# Variants of a nanobody against DNA polymerase III subunit delta

The target was DNA polymerase III subunit delta from Rhodobacterales, possibly a single domain of it: MQDVFSRVSLLRRPRILSRAARLGARNYSRKRDLRRILGYGEMPRPAAAVMRLLELEETLNTARKTGEAGYSMIRHVDVLIALAGETGFLRSGAHTKTAAP

The starting nanobody, numbered sequentially along its chain, was: EVQLVESGGRLVRTGGSLRLSCAASGFTFSTYSMGWFRQAPGKEREVVAAIFAKTGNTWHADFVKGRFTISRDNAKNTVYLQMNSLKPEDTAVYYCAALDLKSAHFGEYYWGQGTQVTVSS

Here is the predicted structure of the unmutated complex.
């Protein structure tokens, strides 16, 4: 089983963001956190969530690098936490740790 | 019915190149975001690259950045993964995924059956 902390590091972000996301990932709850991050509606499946979170994270990272006034580090950390959590669910949803087709 | 068929996986030598294809049918291709995932033996499935329907932007995981490129051809309903400078650690089954990212109500995803890529020393 892959460590949740290693999933956060896949994106290679500044240590402040990675460390905060790593600490927050310990208490990630997709029921509470994912709906808040993605908005109203039904809960997406883990693969859909990962893709949506990646799009959001890229937008946030671009805003950070360009110094846009609307950038929120707290929201960026929230997205990174959710991304790490949902990536972990890709394996657990299928019981596939040893499976290949 | 949605179908995704991956192809192009084979044995290649370290440093080689390979192009994966994923032919899609059964949905309006241009409205779905597409992604490539991979799973190596004994490891967790991981996201490799994505191309977003809304913006046309692409994303690549850091472990493949500069080496892999995702692209799409809407006329052929096909998404590609160009893989250059291949390493043994790239050995895995590669899966195509199609995802409707516009609505959480109907956030569906579909997997292909996978195509095996093996990179030898």
């Amino acid at each position: 089983m892959q460590d949740v902390f290693s999933r956060v590091s896949l994106l290679r972000r500044p240590r402040i963001l990675s460390r905060a996301a790593r600490l927050g990932a310990r208490n990630y709850s997709r029921k509470r956190d994912l709906r808040r991050i993605l908005g109203y509606g039904e809960m997406p499946r883990p693969a859909a969530a990962v893709m949506r979170l990646l799009e959001l994270e890229e937008t946030l990272n671009t805003a950070r690098k360009t110094g846009e006034a609307g950038y929120s580090m707290i929201r960026h950390v929230d997205v990174l936490i959710a991304l790490a959590g949902e990536t972990g669910f890709l394996r657990s949803g299928a019981h596939t740790k040893t499976a290949a087709p | 019915e949605v179908q995704l068929v991956e192809s192009g996986g084979r044995l290649v030598r370290t440093g080689g190149s390979l192009r994966l294809s994923c032919a899609a049918s059964g949905f309006t291709f241009s409205t779905y975001s597409m992604g490539w995932f991979r799973q190596a033996p004994g490891k967790e499935r991981e996201v490799v690259a994505a191309i977003f329907a809304k913006t046309g932007n692409t994303w690549h995981a850091d472990f493949v950045k500069g080496r892999f490129t995702i692209s799409r051809d809407n006329a052929k309903n096909t998404v590609y993964l160009q893989m250059n400078s291949l390493k043994p650690e790239d050995t895995a089954v590669y899966y195509c995924a199609a995802l409707d990212l516009k609505s959480a109500h109907f956030g569906e995803y579909y997997w292909g059956q996978g195509t095996q890529v093996t990179v030898s020393s």

All structures and binding effects described here were predicted by computation, and none was measured in an experiment.

## Leucine in place of Phe52

The first mutant put leucine in place of Phe52, a CDR2 residue that lay against Leu54 and Glu55 on a target helix. The modelled interaction got weaker, and the starting sequence remained the working design. The mutant could not be placed reliably on the target, although leucine may have covered the helix less fully than the flat ring.

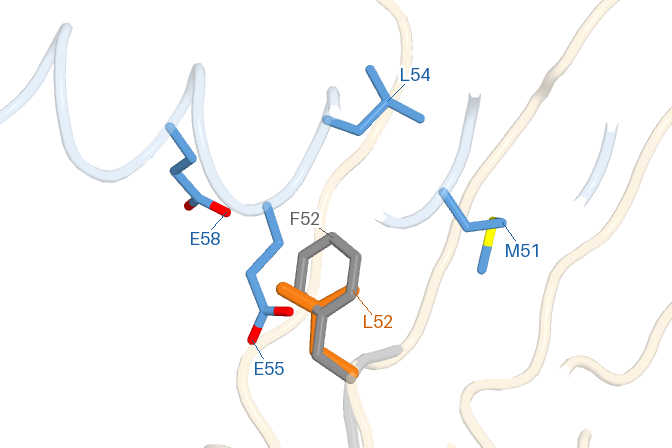
Leucine (orange) in place of Phe52 (gray), laid onto the earlier pose, with target Met51, Leu54, Glu55 and Glu58 in blue. Dashes in these pictures mark polar contacts in a single prediction; the text goes by what most predictions agree on, which may be fewer bonds.

## Serine in place of His105

In CDR3, serine was tried in place of His105, which rested on Gly41 and Glu42 of a target loop. The prediction hardly moved, and histidine was kept. Serine only grazed target Glu42, suggesting that the ring's packing had contributed little.

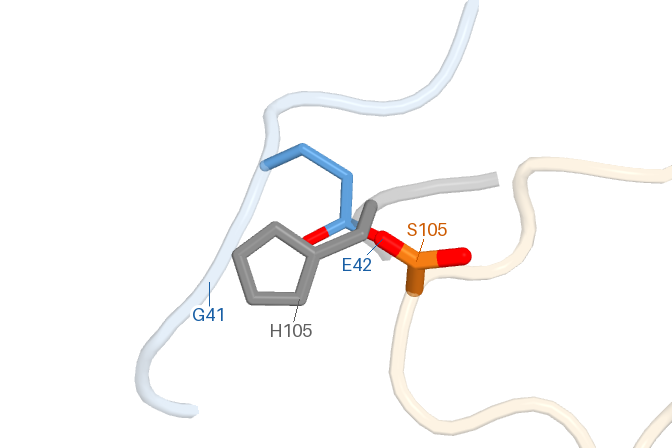
Serine in place of His105, with target Gly41 and Glu42.

## Histidine in place of Leu99

This mutant carried histidine in place of Leu99, a CDR3 residue touching target Ala48 and Met51. It came out level with the working design and was set aside. Histidine met the same partners, so the site seemed to accept a more polar side chain. Elsewhere, binder Trp59 reached target Val8 and binder Asp62 hydrogen-bonded to target Ser9, without net benefit.

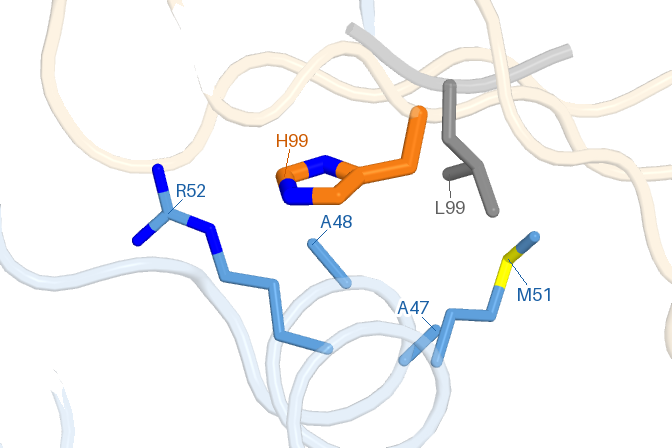
Histidine in place of Leu99, with target Ala47, Ala48, Met51 and Arg52.

## Glycine in place of Phe106

Glycine in place of Phe106 removed a CDR3 ring that had no consistent contact with the target. The change was expected neither to help nor to hurt, and was not kept. Glycine just brushed target Pro44, and there had probably been little packing to lose.

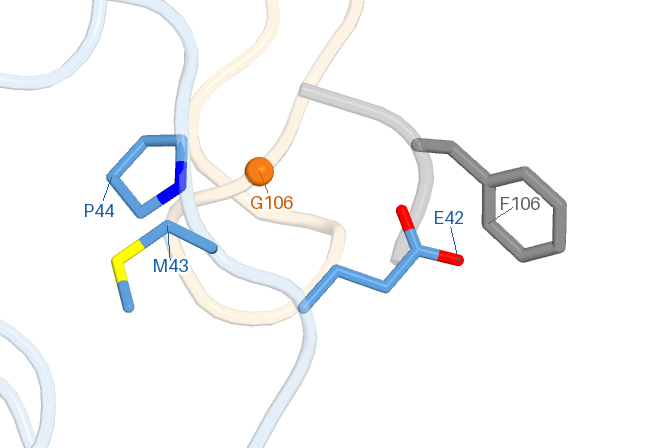
Glycine in place of Phe106, with the old binder laid onto the new pose near target Glu42, Met43 and Pro44.

## Asparagine in place of Phe52

Asparagine in place of Phe52 substituted an amide for the ring covering target Leu54 and Glu55. This mutant came out far behind in the prediction and was dropped. No dependable binding arrangement emerged, and a short polar group was presumably a poor partner for the target's leucine.

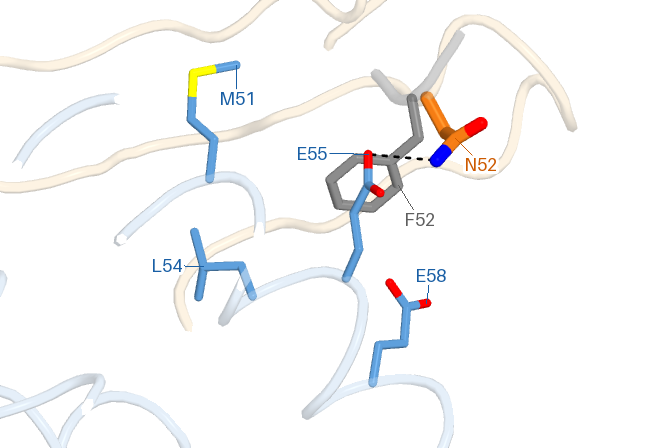
Asparagine in place of Phe52, with target Met51, Leu54, Glu55 and Glu58.

## Aspartate in place of Gly35

CDR1 received aspartate in place of Gly35, which lay just within reach of target Met51. The change was expected to hurt, so glycine stayed. The mutant's position on the target was uncertain, but added bulk and a buried charge beside the methionine could both have been costly.

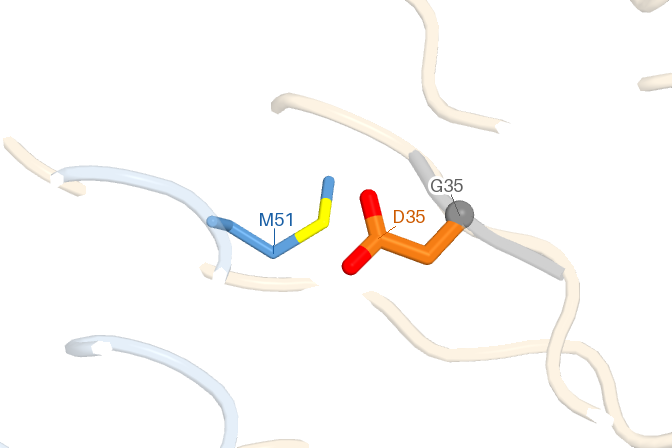
Aspartate in place of Gly35, laid onto the earlier pose beside target Met51.

## Tyrosine in place of Ser103

Tyrosine was introduced in place of Ser103, a CDR3 residue in glancing contact with target Arg52. The modelled interaction stayed about as strong, and the working design was unchanged. Tyrosine found no lasting partner, which may explain the indifference. Binder Trp59 and Leu99 gained contact with target Val8 and Arg52, respectively, while binder Ala50 left target Met51.

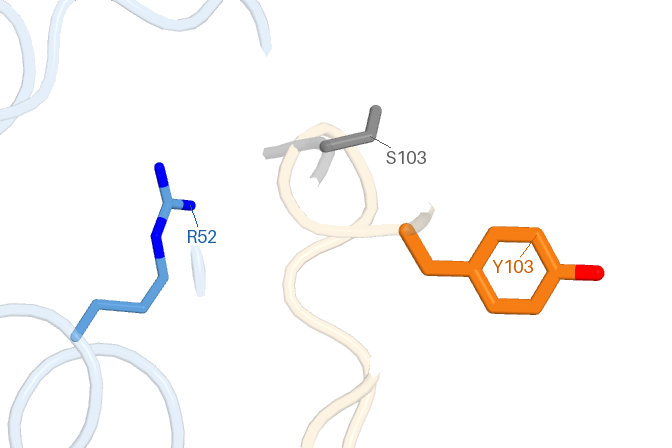
Tyrosine in place of Ser103, with target Arg52.

## Proline in place of Phe52

Proline in place of Phe52 altered the CDR2 position facing target Leu54 and Glu55. The modelled interaction got much weaker, and the change was discarded. No trustworthy complex was obtained. Proline lacks both the aromatic surface and a backbone amide hydrogen, so it may have disturbed CDR2 as well as the contact.

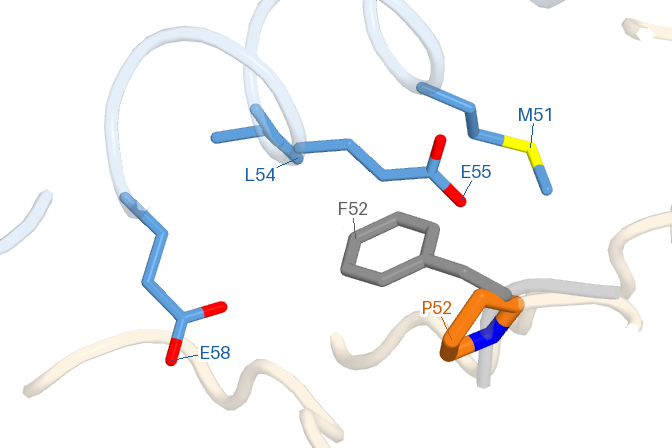
Proline in place of Phe52, with target Met51, Leu54, Glu55 and Glu58.

## Phenylalanine in place of Tyr109

Phenylalanine in place of Tyr109 took the hydroxyl from a CDR3 ring that touched target Arg45 and Ala47. The mutant came out ahead in the prediction and became the working design. The ring now lay on target Ala47, Ala48 and Met51, a nonpolar patch that probably suited it better without a hydroxyl to accommodate. Binder Leu99 traded target Ala48 for Arg52, and binder Ala50 lost target Met51.

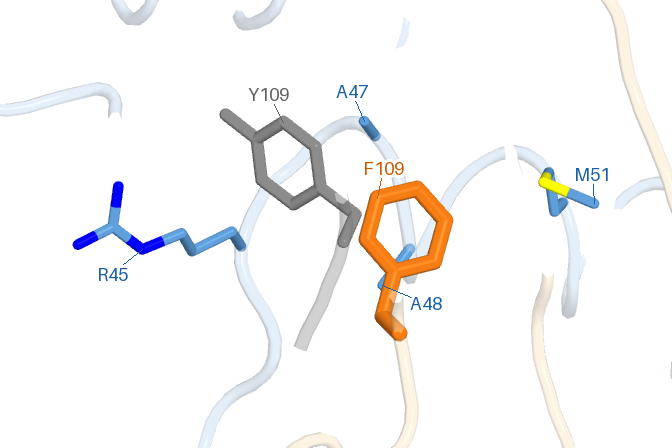
Phenylalanine in place of Tyr109, with target Arg45, Ala47, Ala48 and Met51.

## Leucine in place of Phe52 and valine in place of Leu99

Leucine in place of Phe52 was combined with valine in place of Leu99. In the working design, Phe52 touched target Leu54, Glu55 and Glu58, while Leu99 touched target Met51 and Arg52. Together the changes were expected to hurt greatly, and neither was kept. Leu52 retained the ring's partners and Val99 met target Ala48 and Met51, but the binder shifted and its Phe109 lost target Met51. The smaller side chains may have packed more loosely, though this mutant alone could not separate their effects.

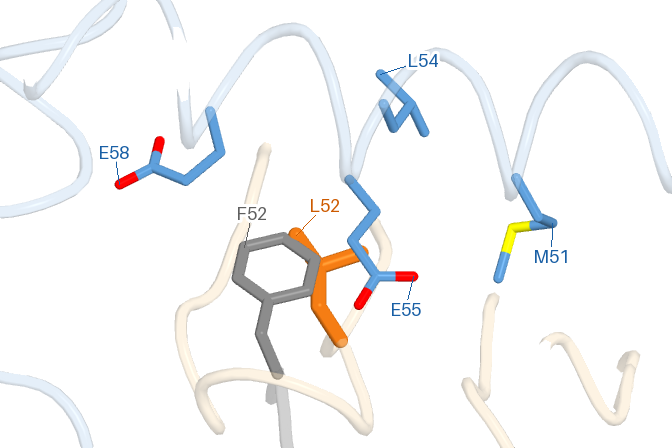
Leucine in place of Phe52, with target Met51, Leu54, Glu55 and Glu58.

## Methionine in place of Phe106

Methionine was tried in place of Phe106, which by now nestled against target Leu38, Tyr40, Pro44 and Ala48. The prediction was essentially unchanged, and phenylalanine remained. Methionine only skimmed target Glu42 and Arg52, and the contacts did not explain why the lost packing cost so little.

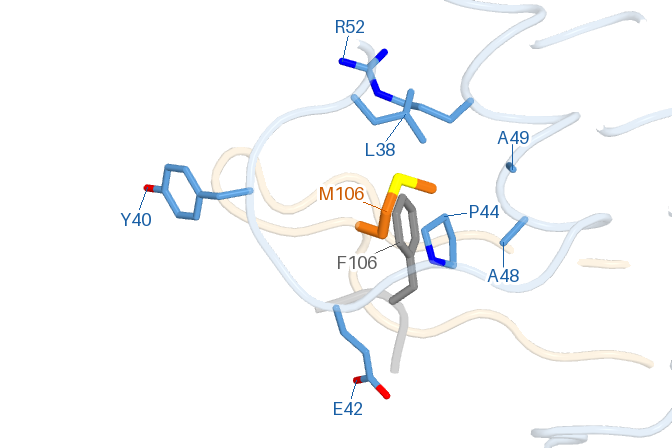
Methionine in place of Phe106, with target Leu38, Tyr40, Glu42, Pro44, Ala48 and Arg52.

## Leucine in place of Phe52, with Phe109 present

Leucine in place of Phe52 was next made alone, removing the ring from target Leu54, Glu55 and Glu58. The mutant fell behind in the prediction and was not adopted. Leucine reached the same residues from a shifted pose, suggesting that shape mattered beyond simply making contact. The setback was smaller than with Val99 included, so valine had probably added a cost of its own.

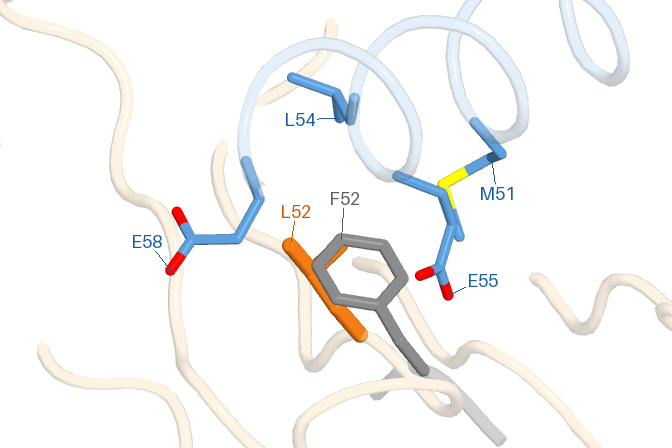
Leucine in place of Phe52, beside target Met51, Leu54, Glu55 and Glu58.

## Leucine in place of Thr55 and aspartate in place of Leu101

This mutant had leucine in place of Thr55 in CDR2 and aspartate in place of Leu101 in CDR3. Thr55 had scarcely reached target Glu58, whereas Leu101 had leaned on target Arg52 and Glu55. The modelled interaction got stronger, and both changes entered the working design.

Binder Leu55 made no persistent contact, while Asp101 formed a salt bridge with target Arg52, close to the like charge of target Glu55. Binder Phe52 and Asn57 both lost target Glu58, including a hydrogen bond from Asn57. The salt bridge was a plausible source of the gain, but neither change was tested alone.

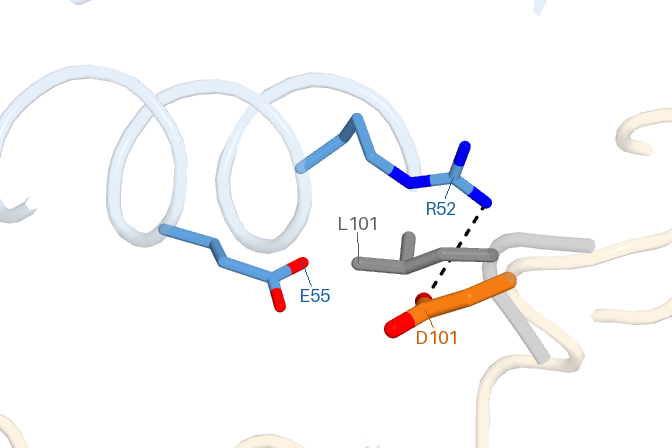
Aspartate in place of Leu101, with target Arg52 and Glu55.

## Leucine in place of Gly107

Leucine in place of Gly107 added a side chain at a CDR3 position with no regular target partner. The change was expected to help and was carried forward. Leucine settled among target Tyr40, Pro44, Ala48 and Arg52, probably filling space between the loop and the helix.

The binder also shifted. Its Asp101 packed against and hydrogen-bonded to target Tyr40, and no longer sat near target Glu55. Framework Arg45 gained a backbone hydrogen bond to target Arg7, while binder Phe106 left target Leu38 and Pro44. Some of the benefit may have come from this rearrangement.

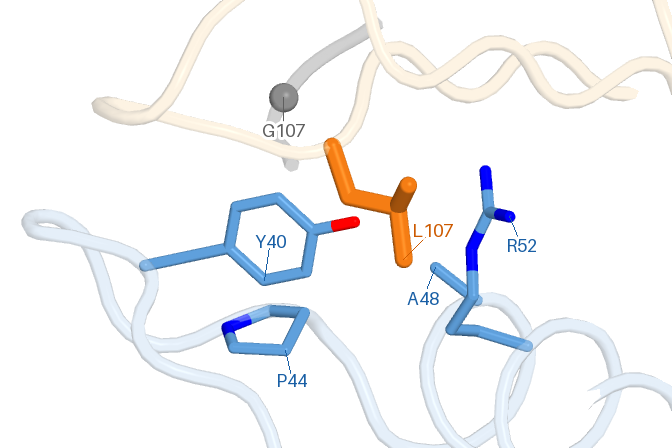
Leucine in place of Gly107, with the old binder laid onto the new pose near target Tyr40, Pro44, Ala48 and Arg52.

## Leucine in place of Phe52 and phenylalanine in place of Leu107

Leucine in place of Phe52 was paired with phenylalanine in place of Leu107. Phe52 had covered target Leu54 and Glu55, and Leu107 had touched target Tyr40, Pro44, Ala48 and Arg52. A weaker modelled interaction resulted, leaving the working design as it was.

Leu52 added target Glu58 to the old contacts, and Phe107 exchanged target Tyr40 for Leu38. In the altered pose, binder Ser33 hydrogen-bonded to target Glu55, and binder Val47 reached target Ala47 and Leu90. However, binder Phe37 lost target Met51 and Leu90, and the backbone bond to target Arg7 disappeared. Since Leu52 alone had already been unfavorable, the effect of Phe107 remained unclear.

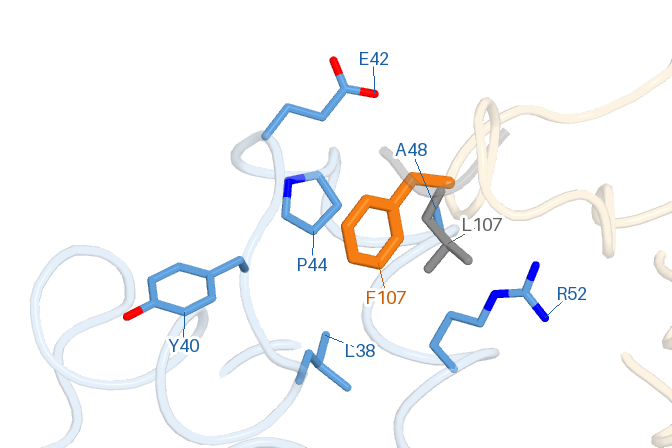
Phenylalanine in place of Leu107, with target Leu38, Tyr40, Glu42, Pro44, Ala48 and Arg52.

## Arginine in place of Phe52 and isoleucine in place of Asp101

Arginine in place of Phe52 came with isoleucine in place of Asp101. The ring had rested on target Leu54 and Glu55, and the aspartate had hydrogen-bonded to target Tyr40. The prediction put this mutant far behind, and it was dropped. Its contacts could not be assigned with confidence. Loss of the ring, the hydrogen bond or both may have been responsible.

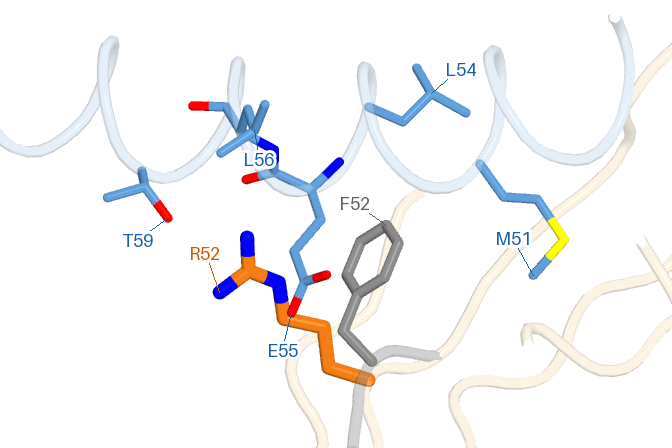
Arginine in place of Phe52, laid onto the earlier pose with target Met51, Leu54, Glu55, Leu56 and Thr59.

## Valine in place of Trp59

Valine was put in place of Trp59, a CDR2 residue spanning target Val8, Leu54 and Glu58. The change was expected to hurt severely, so tryptophan stayed. No convincing placement was found for the mutant, and valine was probably too short to bridge the surface covered by the indole.

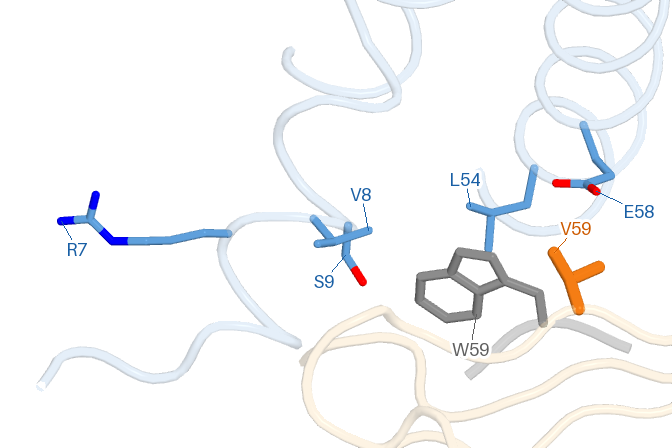
Valine in place of Trp59, with target Arg7, Val8, Ser9, Leu54 and Glu58.

## The design with Leu55, Asp101, Leu107 and Phe109

The best design overall carried leucine in place of Thr55, aspartate in place of Leu101, leucine in place of Gly107 and phenylalanine in place of Tyr109. It came out far ahead of the start in the prediction, with a confidently modelled interface.

Its sequence was: EVQLVESGGRLVRTGGSLRLSCAASGFTFSTYSMGWFRQAPGKEREVVAAIFAKLGNTWHADFVKGRFTISRDNAKNTVYLQMNSLKPEDTAVYYCAALDDKSAHFLEFYWGQGTQVTVSS

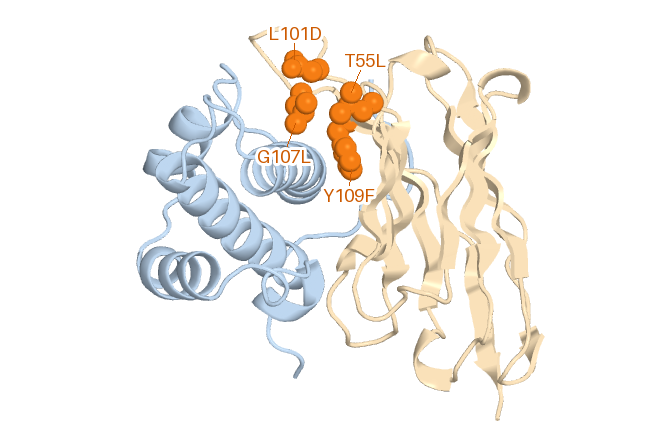
The whole final complex, with the target pale blue, the binder pale orange and the side chains that differ from the start as orange spheres.

The predictions favored broad nonpolar cover of the target helix from Ala47 to Glu58. Binder Phe52 and Trp59 shared target Leu54, while binder Leu99 and Phe109 covered the region around target Ala48. Phenylalanine was preferred to tyrosine at position 109, and histidine was tolerated at 99. Framework Phe37, Val47 and Trp111 extended this cover. Binder Glu44 and Glu46 formed salt bridges with target Arg7, as binder Asp62 did with target Arg12, although none of these framework positions was varied.

Near the target's Tyr40 loop, the predictions favored leucine over glycine at binder position 107. They also favored a small hydrogen-bonding aspartate at 101, though it arrived together with Leu55. Binder Ala104 and His105 held this loop through backbone hydrogen bonds, and the side chains tried at 103, 105 and 106 made little difference. The changes to avoid in the binder were loss of the aromatic ring at 52 or 59, aspartate in place of Gly35 and, less certainly, valine in place of Leu99.